The target is a bacterial transcriptional regulator of the CarD family: MVFECGHKVVHKTHGVGEIQGTEILELGGHQQDYYILKIISTGLKVRFPKQSSQQIVRSLVSELEINKIFEIISSPAKSYSMVWNRRKKEFNEKINSGSIFEIAEVYRDLKNKTDGKELSFGEKEMMEKAKARLVSEIAAARSVSDDEISGLIDETKVS

The starting design is an 86-residue minibinder: SSEIERDLTNIELEILYLVAFVRGIGKATKKEKKKALKEAQAARKRAESYENVKEAESEEALIAILATTFNVIEYLDQVIEKIRAN

Structure prediction before any mutation:
């Protein structure tokens, strides 16, 4: 897979970035060609080997994928009964999975929680992390502001 | 090498919190800045120990470890610089 300068992609763990170019680097005696990706939300540059691209980045979401995201976040929350440490590990794995749909599930399950309990500080942080990823990816794909997408997500009700 | 990959993932998560802190650094107290600096420096020291990793499960895994190590050190240097400047 070949990315041109200016192409927007989604990093598995860092979110939306823009390809700045490539460079040849020698790291630990291993010389390879690397993409340079500028993460839009943080401004930080991430380098990854060209040959590992499929494992590290994916394309921006399509309109069909955006529709599926909204279907997921409007669906009933999945029940969970496991202790926080185990839930936190599972949610972190989903957020870092490279699947926007798994990120949407984390947001859904925290936002639409049905056990009557308020979210803990850690749960709120996790929900906001998942939301930020959804917002940034959809906003980038539609070329609109994060605030516009944040509002749309906030208005989405369980159906 | 799975322990190294897990620690690098933890460092990446720590970096996300530190970057968020730096974005709001104008509102941070002197005590909060000092704590963040110590956390960034400690994370950097952990990452430095992985710069010279020679073996992993595969060549692909080794290169991923080395590339991630390079990236997290660069992030942490930027964070440290930003905190020290403010």
């Amino acid at each position: 897979m070949v990315f041109e300068c200016g192409h927007k992609v989604v990093h598995k763990t860092h979110g939306v970035g823009e390809i700045q170019g490539t460079e040849i680097l020698e790291l630990g005696g291993h010389q390879q060609d690397y993409y340079i990706l500028k993460i839009i939300s943080t401004g930080l540059k991430v380098r990854f080997p060209k040959q590992s691209s499929q494992q590290i980045v994916r394309s921006l979401v399509s309109e069909l994928e955006i529709n599926k995201i909204f279907e997921i976040i409007s669906s009933p929350a999945k029940s969970y009964s496991m202790v926080w440490n185990r839930r936190k590990k599972e949610f972190n794995e989903k957020i870092n999975s490279g699947s926007i749909f798994e990120i949407a599930e984390v947001y859904r399950d925290l936002k639409n929680k049905t056990d009557g309990k308020e979210l803990s500080f850690g749960e709120k942080e996790m929900m906001e992390k998942a939301k930020a990823r959804l917002v940034s990816e959809i906003a980038a794909a539609r070329s609109v502001s994060d605030d516009e997408i944040s509002g749309l997500i906030d208005e989405t009700k369980v159906s | 090498s799975s322990e190294i990959e897990r620690d690098l993932t933890n460092i990446e998560l720590e970096i996300l919190y530190l970057v968020a802190f730096v974005r709001g650094i104008g509102k941070a107290t002197k005590k909060e800045k000092k704590k963040a600096l110590k956390e960034a420096q400690a994370a950097r020291k952990r990452a430095e120990s992985y710069e010279n990793v020679k073996e992993a499960e595969s060549e692909e895994a080794l290169i991923a470890i080395l590339a991630t190590t390079f990236n997290v050190i660069e992030y942490l240097d930027q964070v440290i610089e930003k905190i020290r400047a403010n």

The site lies mainly on the target's strands. The binder's third helix rests against target Leu27, His30, Leu44, Val46 and Arg47, while its first helix meets the loop containing target Ser41 and Thr42. All structures and effects on binding described here come from a structure prediction model, not from laboratory measurement. Each variant is compared with the parent, meaning the best design up to that point.

What does E59I, in the binder's third helix, do to binding? It gives a predicted loss. Binder Glu59 only grazes target His30, and the isoleucine variant cannot be placed reliably on the target. So slight a contact does not explain the result, and the starting design remains the parent.

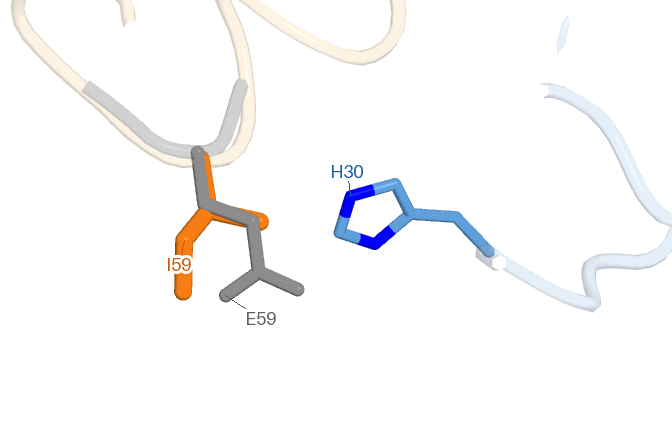
E59I is laid onto the parent's pose near target His30, with the old side chain gray, the new one orange and the target residue blue. Each close-up shows one of several predicted models, with close polar atoms joined by dashes; the description keeps to bonds found in a majority of the models.

How does Y75R, farther along the same helix, fare? The modelled interface deteriorates sharply. Binder Tyr75 lies against target Leu44, whereas arginine leaves no dependable arrangement to inspect. A flat ring probably suits the nonpolar leucine better than a flexible, charged chain does, particularly along a target strand that already carries Lys45 and Arg47.

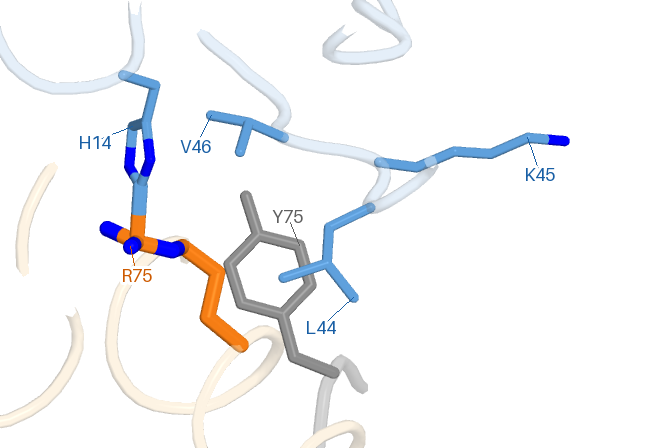
Y75R is shown with target His14, Leu44, Lys45 and Val46.

What follows from N71D, in the middle of the third helix? This mutation is predicted to impair binding. Binder Asn71 sits against target Val46 and Arg47 and hydrogen-bonds to the Arg47 backbone; with aspartate, the binder's placement becomes uncertain. The two side chains are similar in shape, so the likely cost is the loss of the amide's hydrogen-bond donor, or the partial burial of a charge.

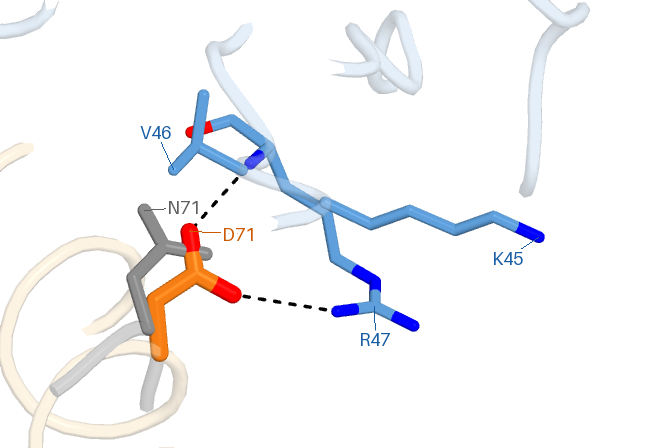
N71D appears beside target Lys45, Val46 and Arg47.

What happens with L66K, also in the third helix? The result is a large predicted loss. Binder Leu66 makes a hydrophobic contact with target Leu27, and the lysine variant yields no trustworthy complex. Lysine's charged tip prefers water, which plausibly makes it a poor cover for the target leucine.

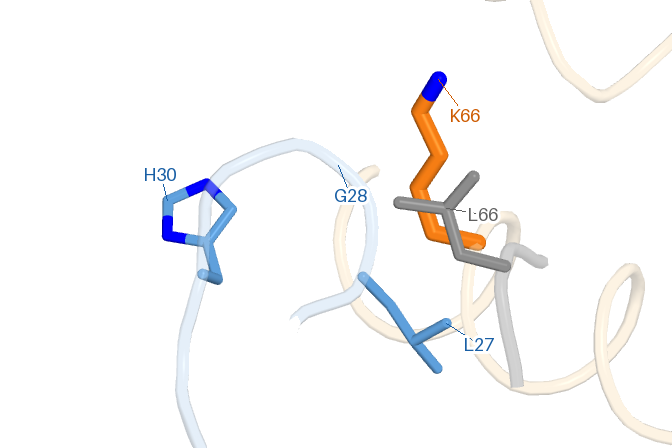
L66K is drawn with target Leu27, Gly28 and His30.

How does I63N, one helical turn earlier, compare with the parent? The modelled interface deteriorates. Binder Ile63 leans on target His30, but with asparagine the binding geometry is unresolved. A polar amide probably cannot replace the nonpolar surface that isoleucine offers the histidine. None of the mutations so far is kept.

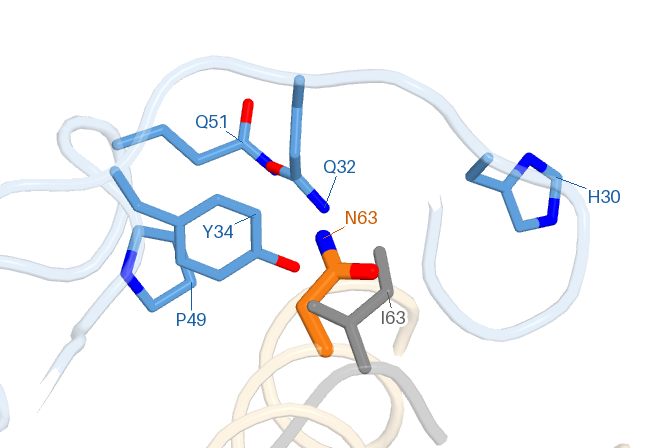
I63N is shown among target His30, Gln32, Tyr34, Pro49 and Gln51.

What is the effect of A64I at the neighbouring position? It brings a large predicted gain. Binder Ala64 has no consistent contact with the target, whereas Ile64 reaches target Ser52. Elsewhere, binder Glu60 gains a hydrogen bond to that serine, binder Val19 meets target Leu44, and binder Arg23 hydrogen-bonds to the backbone of target Thr42. The larger, branched side chain seems to fill a gap and help seat both helices. The A64I variant becomes the parent.

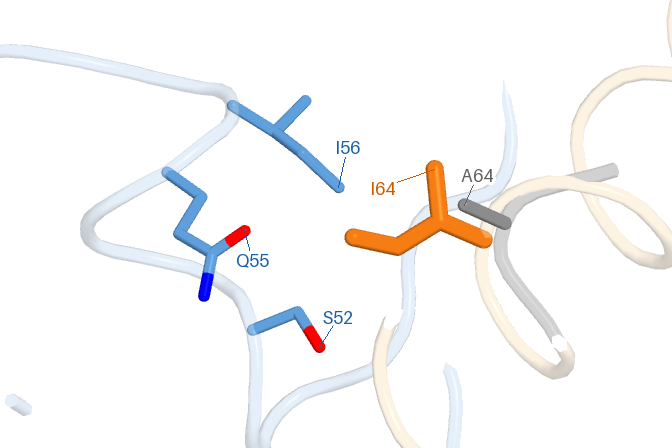
A64I appears with target Ser52, Gln55 and Ile56.

What does A67W, a turn farther along the third helix, do to this parent? It is predicted to impair binding severely. Binder Ala67 fits against target Tyr34 and Pro49; tryptophan touches target Leu27, Gln32 and Tyr34, and the binder shifts. Binder Tyr75 now reaches target His14, and binder Gln78 contacts target Lys45 and bonds to its backbone. The first helix, however, loses the hydrogen bonds from Glu12 to target His14 and from Arg23 to the target Thr42 backbone, along with the contact between its Val19 and target Leu44. The bulky ring apparently pushes the binder out of a closer fit.

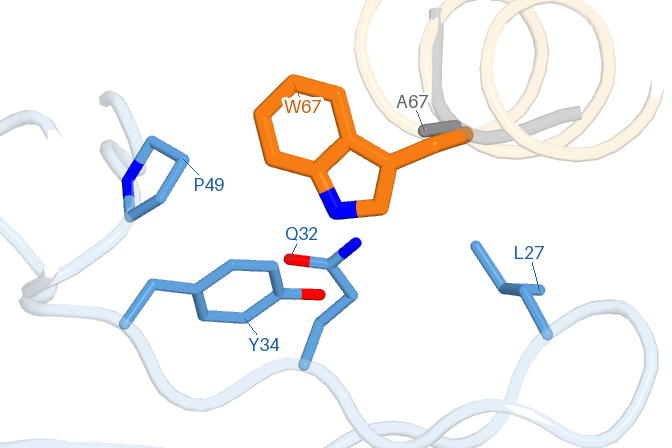
A67W is shown with target Leu27, Gln32, Tyr34 and Pro49, with the old binder laid onto the new pose.

How does the interface respond to L13F in the binder's first helix? Predicted binding is essentially unchanged. Binder Leu13 only brushes target Thr13 and Asn96, while phenylalanine rests more fully on both. An aromatic ring against these polar residues may be worth little, and the parent keeps its leucine.

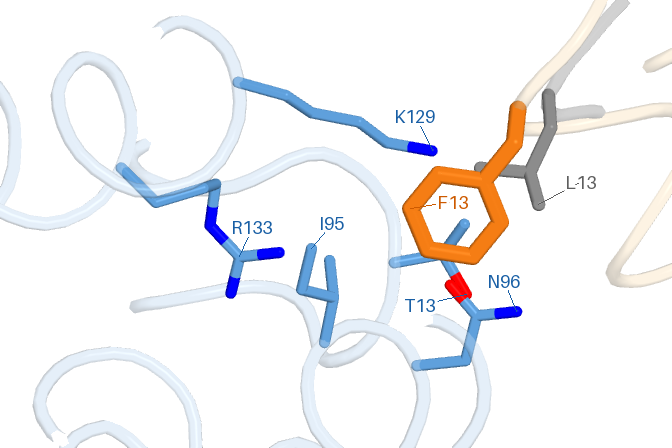
L13F is drawn near target Thr13, Ile95, Asn96, Lys129 and Arg133.

What comes of E12D, next door in the first helix? The modelled interface holds about level. Binder Glu12 touches target Thr13 and hydrogen-bonds to both it and target His14. Aspartate touches both residues but keeps only the bond to the histidine. The shorter acid seems to serve this polar loop about equally well, and the mutation is not adopted.

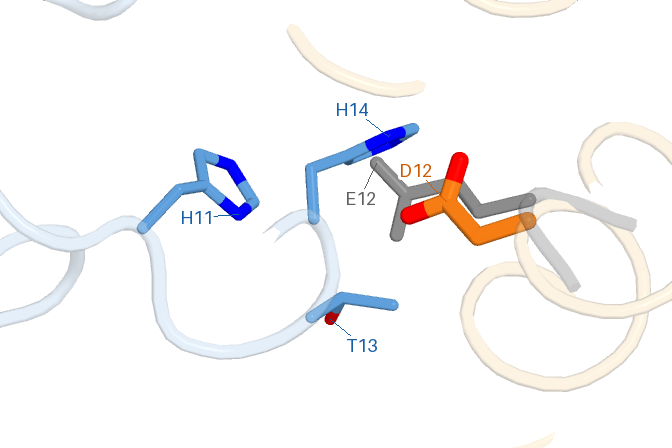
E12D appears beside target His11, Thr13 and His14.

Back in the third helix, what does F70Q do? A predicted loss follows. Binder Phe70 spans target Leu25, Leu27 and Arg47, of which glutamine retains only Leu27. A new contact between binder Glu59 and target His30 does not make up the difference. The broad ring probably covers the leucines and the arginine side chain in a way that a narrow, polar residue cannot.

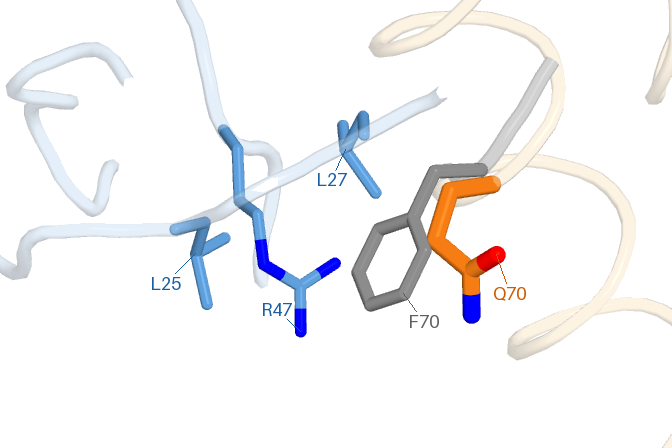
F70Q is shown with target Leu25, Leu27 and Arg47.

How does N71P, at the next position, turn out? The modelled interface deteriorates greatly. The parent's Asn71 contacts target Val46 and Arg47 and bonds to the latter's backbone, but no reliable placement emerges for the proline variant. Proline cannot donate a hydrogen bond and tends to distort a helix, so it may remove the interaction and disturb its surroundings too.

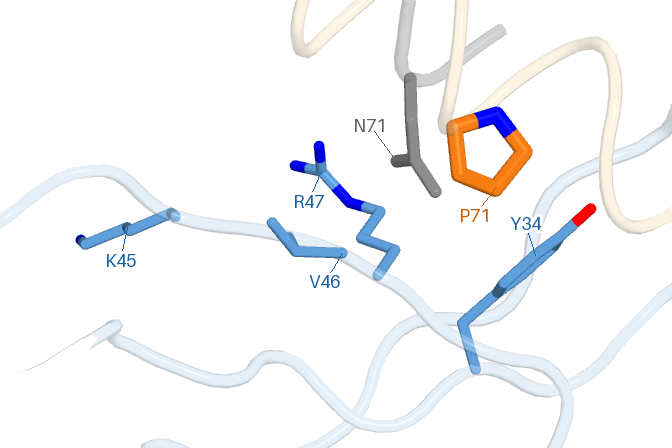
N71P is drawn with target Tyr34, Lys45, Val46 and Arg47.

And what of N71S at the same position? Serine is predicted to impair binding. It preserves the contact with target Val46 and the hydrogen bond to the target Arg47 backbone, but no longer nestles against that arginine. Binder Glu12 gains contact with target His14, while binder Val19 leaves target Leu44 and binder Arg23 loses its bond to the target Thr42 backbone. Taken with aspartate and proline, this suggests that asparagine's reach and its neutral amide both matter.

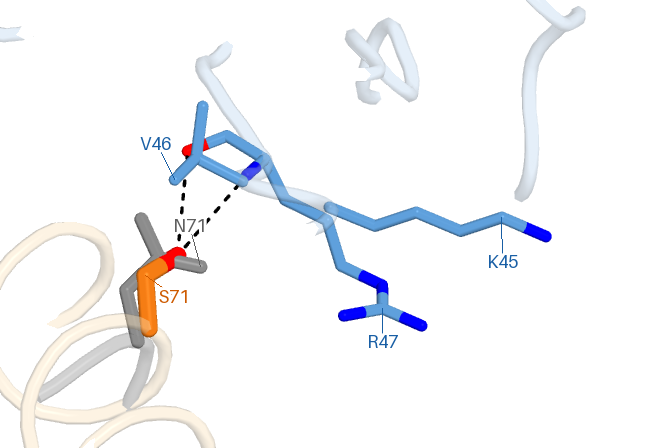
N71S appears with target Lys45, Val46 and Arg47.

What is the outcome of L66Q in the third helix? It produces a predicted loss. In this parent, binder Leu66 lies against target Leu27 and Gly28. Glutamine keeps only the Leu27 contact, although binder Thr9 now touches target Asn96. As with lysine, a polar end seems less suited to this patch than leucine's branched hydrocarbon.

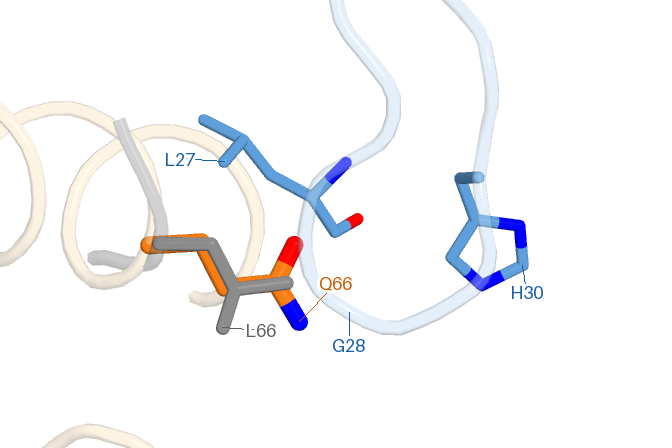
L66Q is shown near target Leu27, Gly28 and His30.

How does E12F, in the first helix, affect the complex? The modelled interface deteriorates. Phenylalanine rests on target His14 but gives up the hydrogen bonds that binder Glu12 makes to target Thr13 and His14. Binder Glu60 also loses its close fit against target Ser52. Since aspartate is tolerated here, hydrogen bonding to the loop appears more useful than nonpolar bulk.

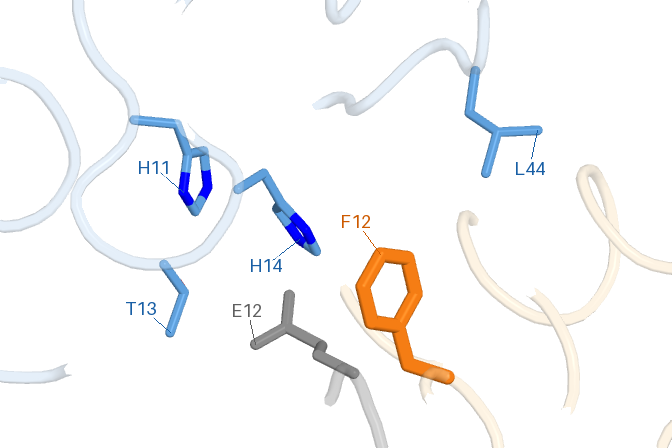
E12F is drawn with target His11, Thr13, His14 and Leu44.

Where does L66S, in the third helix, stand against the parent? The predicted loss is large. Serine still touches target Leu27 but lacks leucine's contact with target Gly28. Binder Glu12 picks up contact with target His14, and binder Glu60 no longer lies against target Ser52. Glutamine retains the same partner at a smaller cost, which suggests that serine suffers from being small as well as polar.

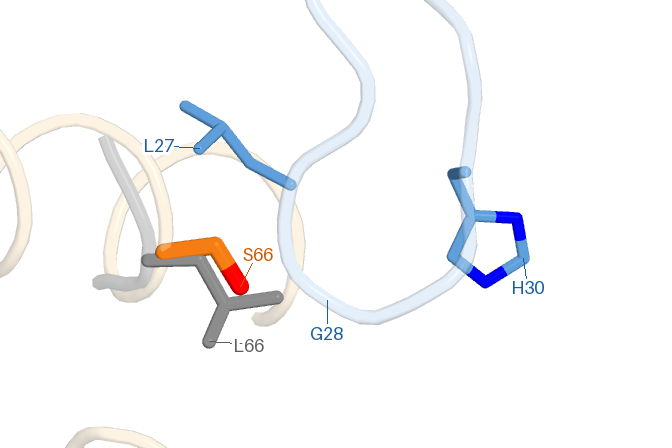
L66S appears beside target Leu27, Gly28 and His30.

What does Y75H, later in the third helix, do to binding? It is predicted to improve binding greatly. Histidine keeps tyrosine's contact with target Leu44 and adds a hydrogen bond to the backbone of target Lys45. Binder Leu13 also settles against target Thr13, while binder Glu12 loses its bond to target His14. The compact ring probably offers a flat face to the leucine while holding a nitrogen near the strand, a fit that the longer tyrosine and arginine seem to miss. Y75H joins A64I in the new parent.

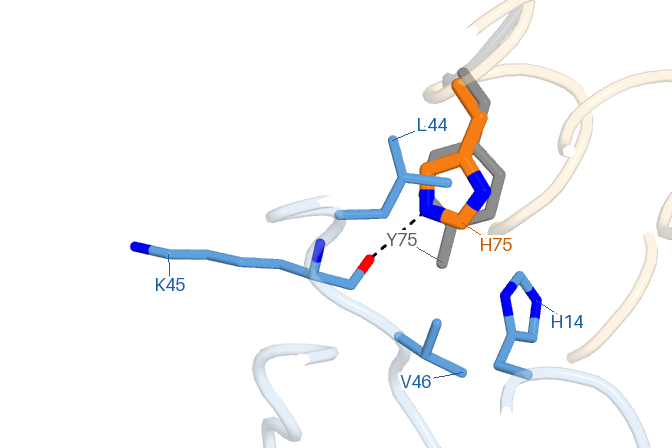
Y75H is shown with target His14, Leu44, Lys45 and Val46.

How does L13Y, in the first helix, fare on this parent? There is no appreciable change in predicted binding. Like binder Leu13, tyrosine contacts target Thr13, and it also touches and hydrogen-bonds to target Asn96. Meanwhile, binder Ile63 loses contact with target His30. As with phenylalanine, reaching the asparagine seems to add little, perhaps because water already satisfies it. The mutation is not carried forward.

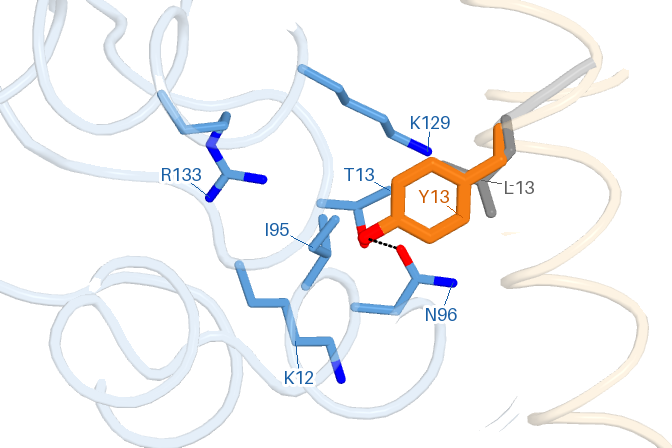
L13Y is drawn near target Lys12, Thr13, Ile95, Asn96, Lys129 and Arg133.

The best design overall is A64I/Y75H, with a confidently modelled interface and a large predicted gain over the start: SSEIERDLTNIELEILYLVAFVRGIGKATKKEKKKALKEAQAARKRAESYENVKEAESEEALIIILATTFNVIEHLDQVIEKIRAN

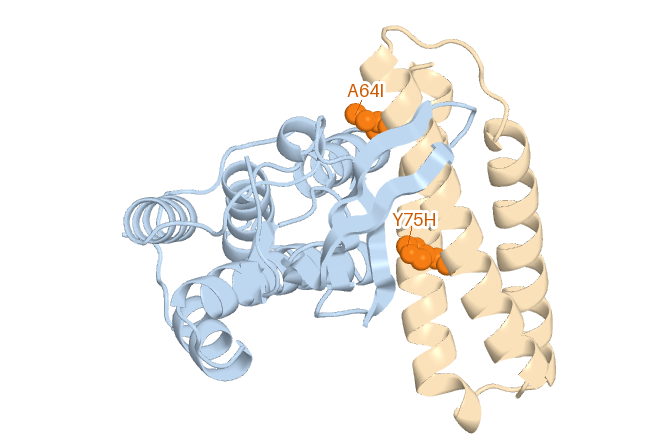
The final complex shows the target in pale blue and the binder in pale orange, with the side chains changed by A64I/Y75H as orange spheres.

Against this target, the predictions favor a helix that combines nonpolar packing with hydrogen bonds to a strand's backbone. Binder Asn71 offers a neutral amide to the backbone of target Arg47, and binder His75 bonds to that of target Lys45 while covering target Leu44. Binder Leu66 and Phe70 supply hydrophobic bulk around target Leu27, binder Ile63 supplies it at target His30, and binder Ile64 has the size to reach target Ser52. Binder position 67, facing target Tyr34 and Pro49, does better with small alanine than with tryptophan.

On the binder's first helix, the predictions favor an acid at position 12 near target Thr13 and His14, while position 13 accepts leucine, phenylalanine or tyrosine about equally. The modelled interface also includes binder Val19 against target Thr42 and Leu44, binder Arg23 bonded to the backbone of target Ser41 and Thr42, and a salt bridge from binder Glu74 to target Arg47, though no variant tests these positions.

The binder changes that the predictions disfavor are polar replacements at 63, 66 and 70, great bulk at 67, aspartate, serine or proline at 71, arginine at 75, phenylalanine at 12 and, for unclear reasons, isoleucine at 59. Added contact appears most useful when it fills a gap or pairs with the target's backbone while leaving both helices seated.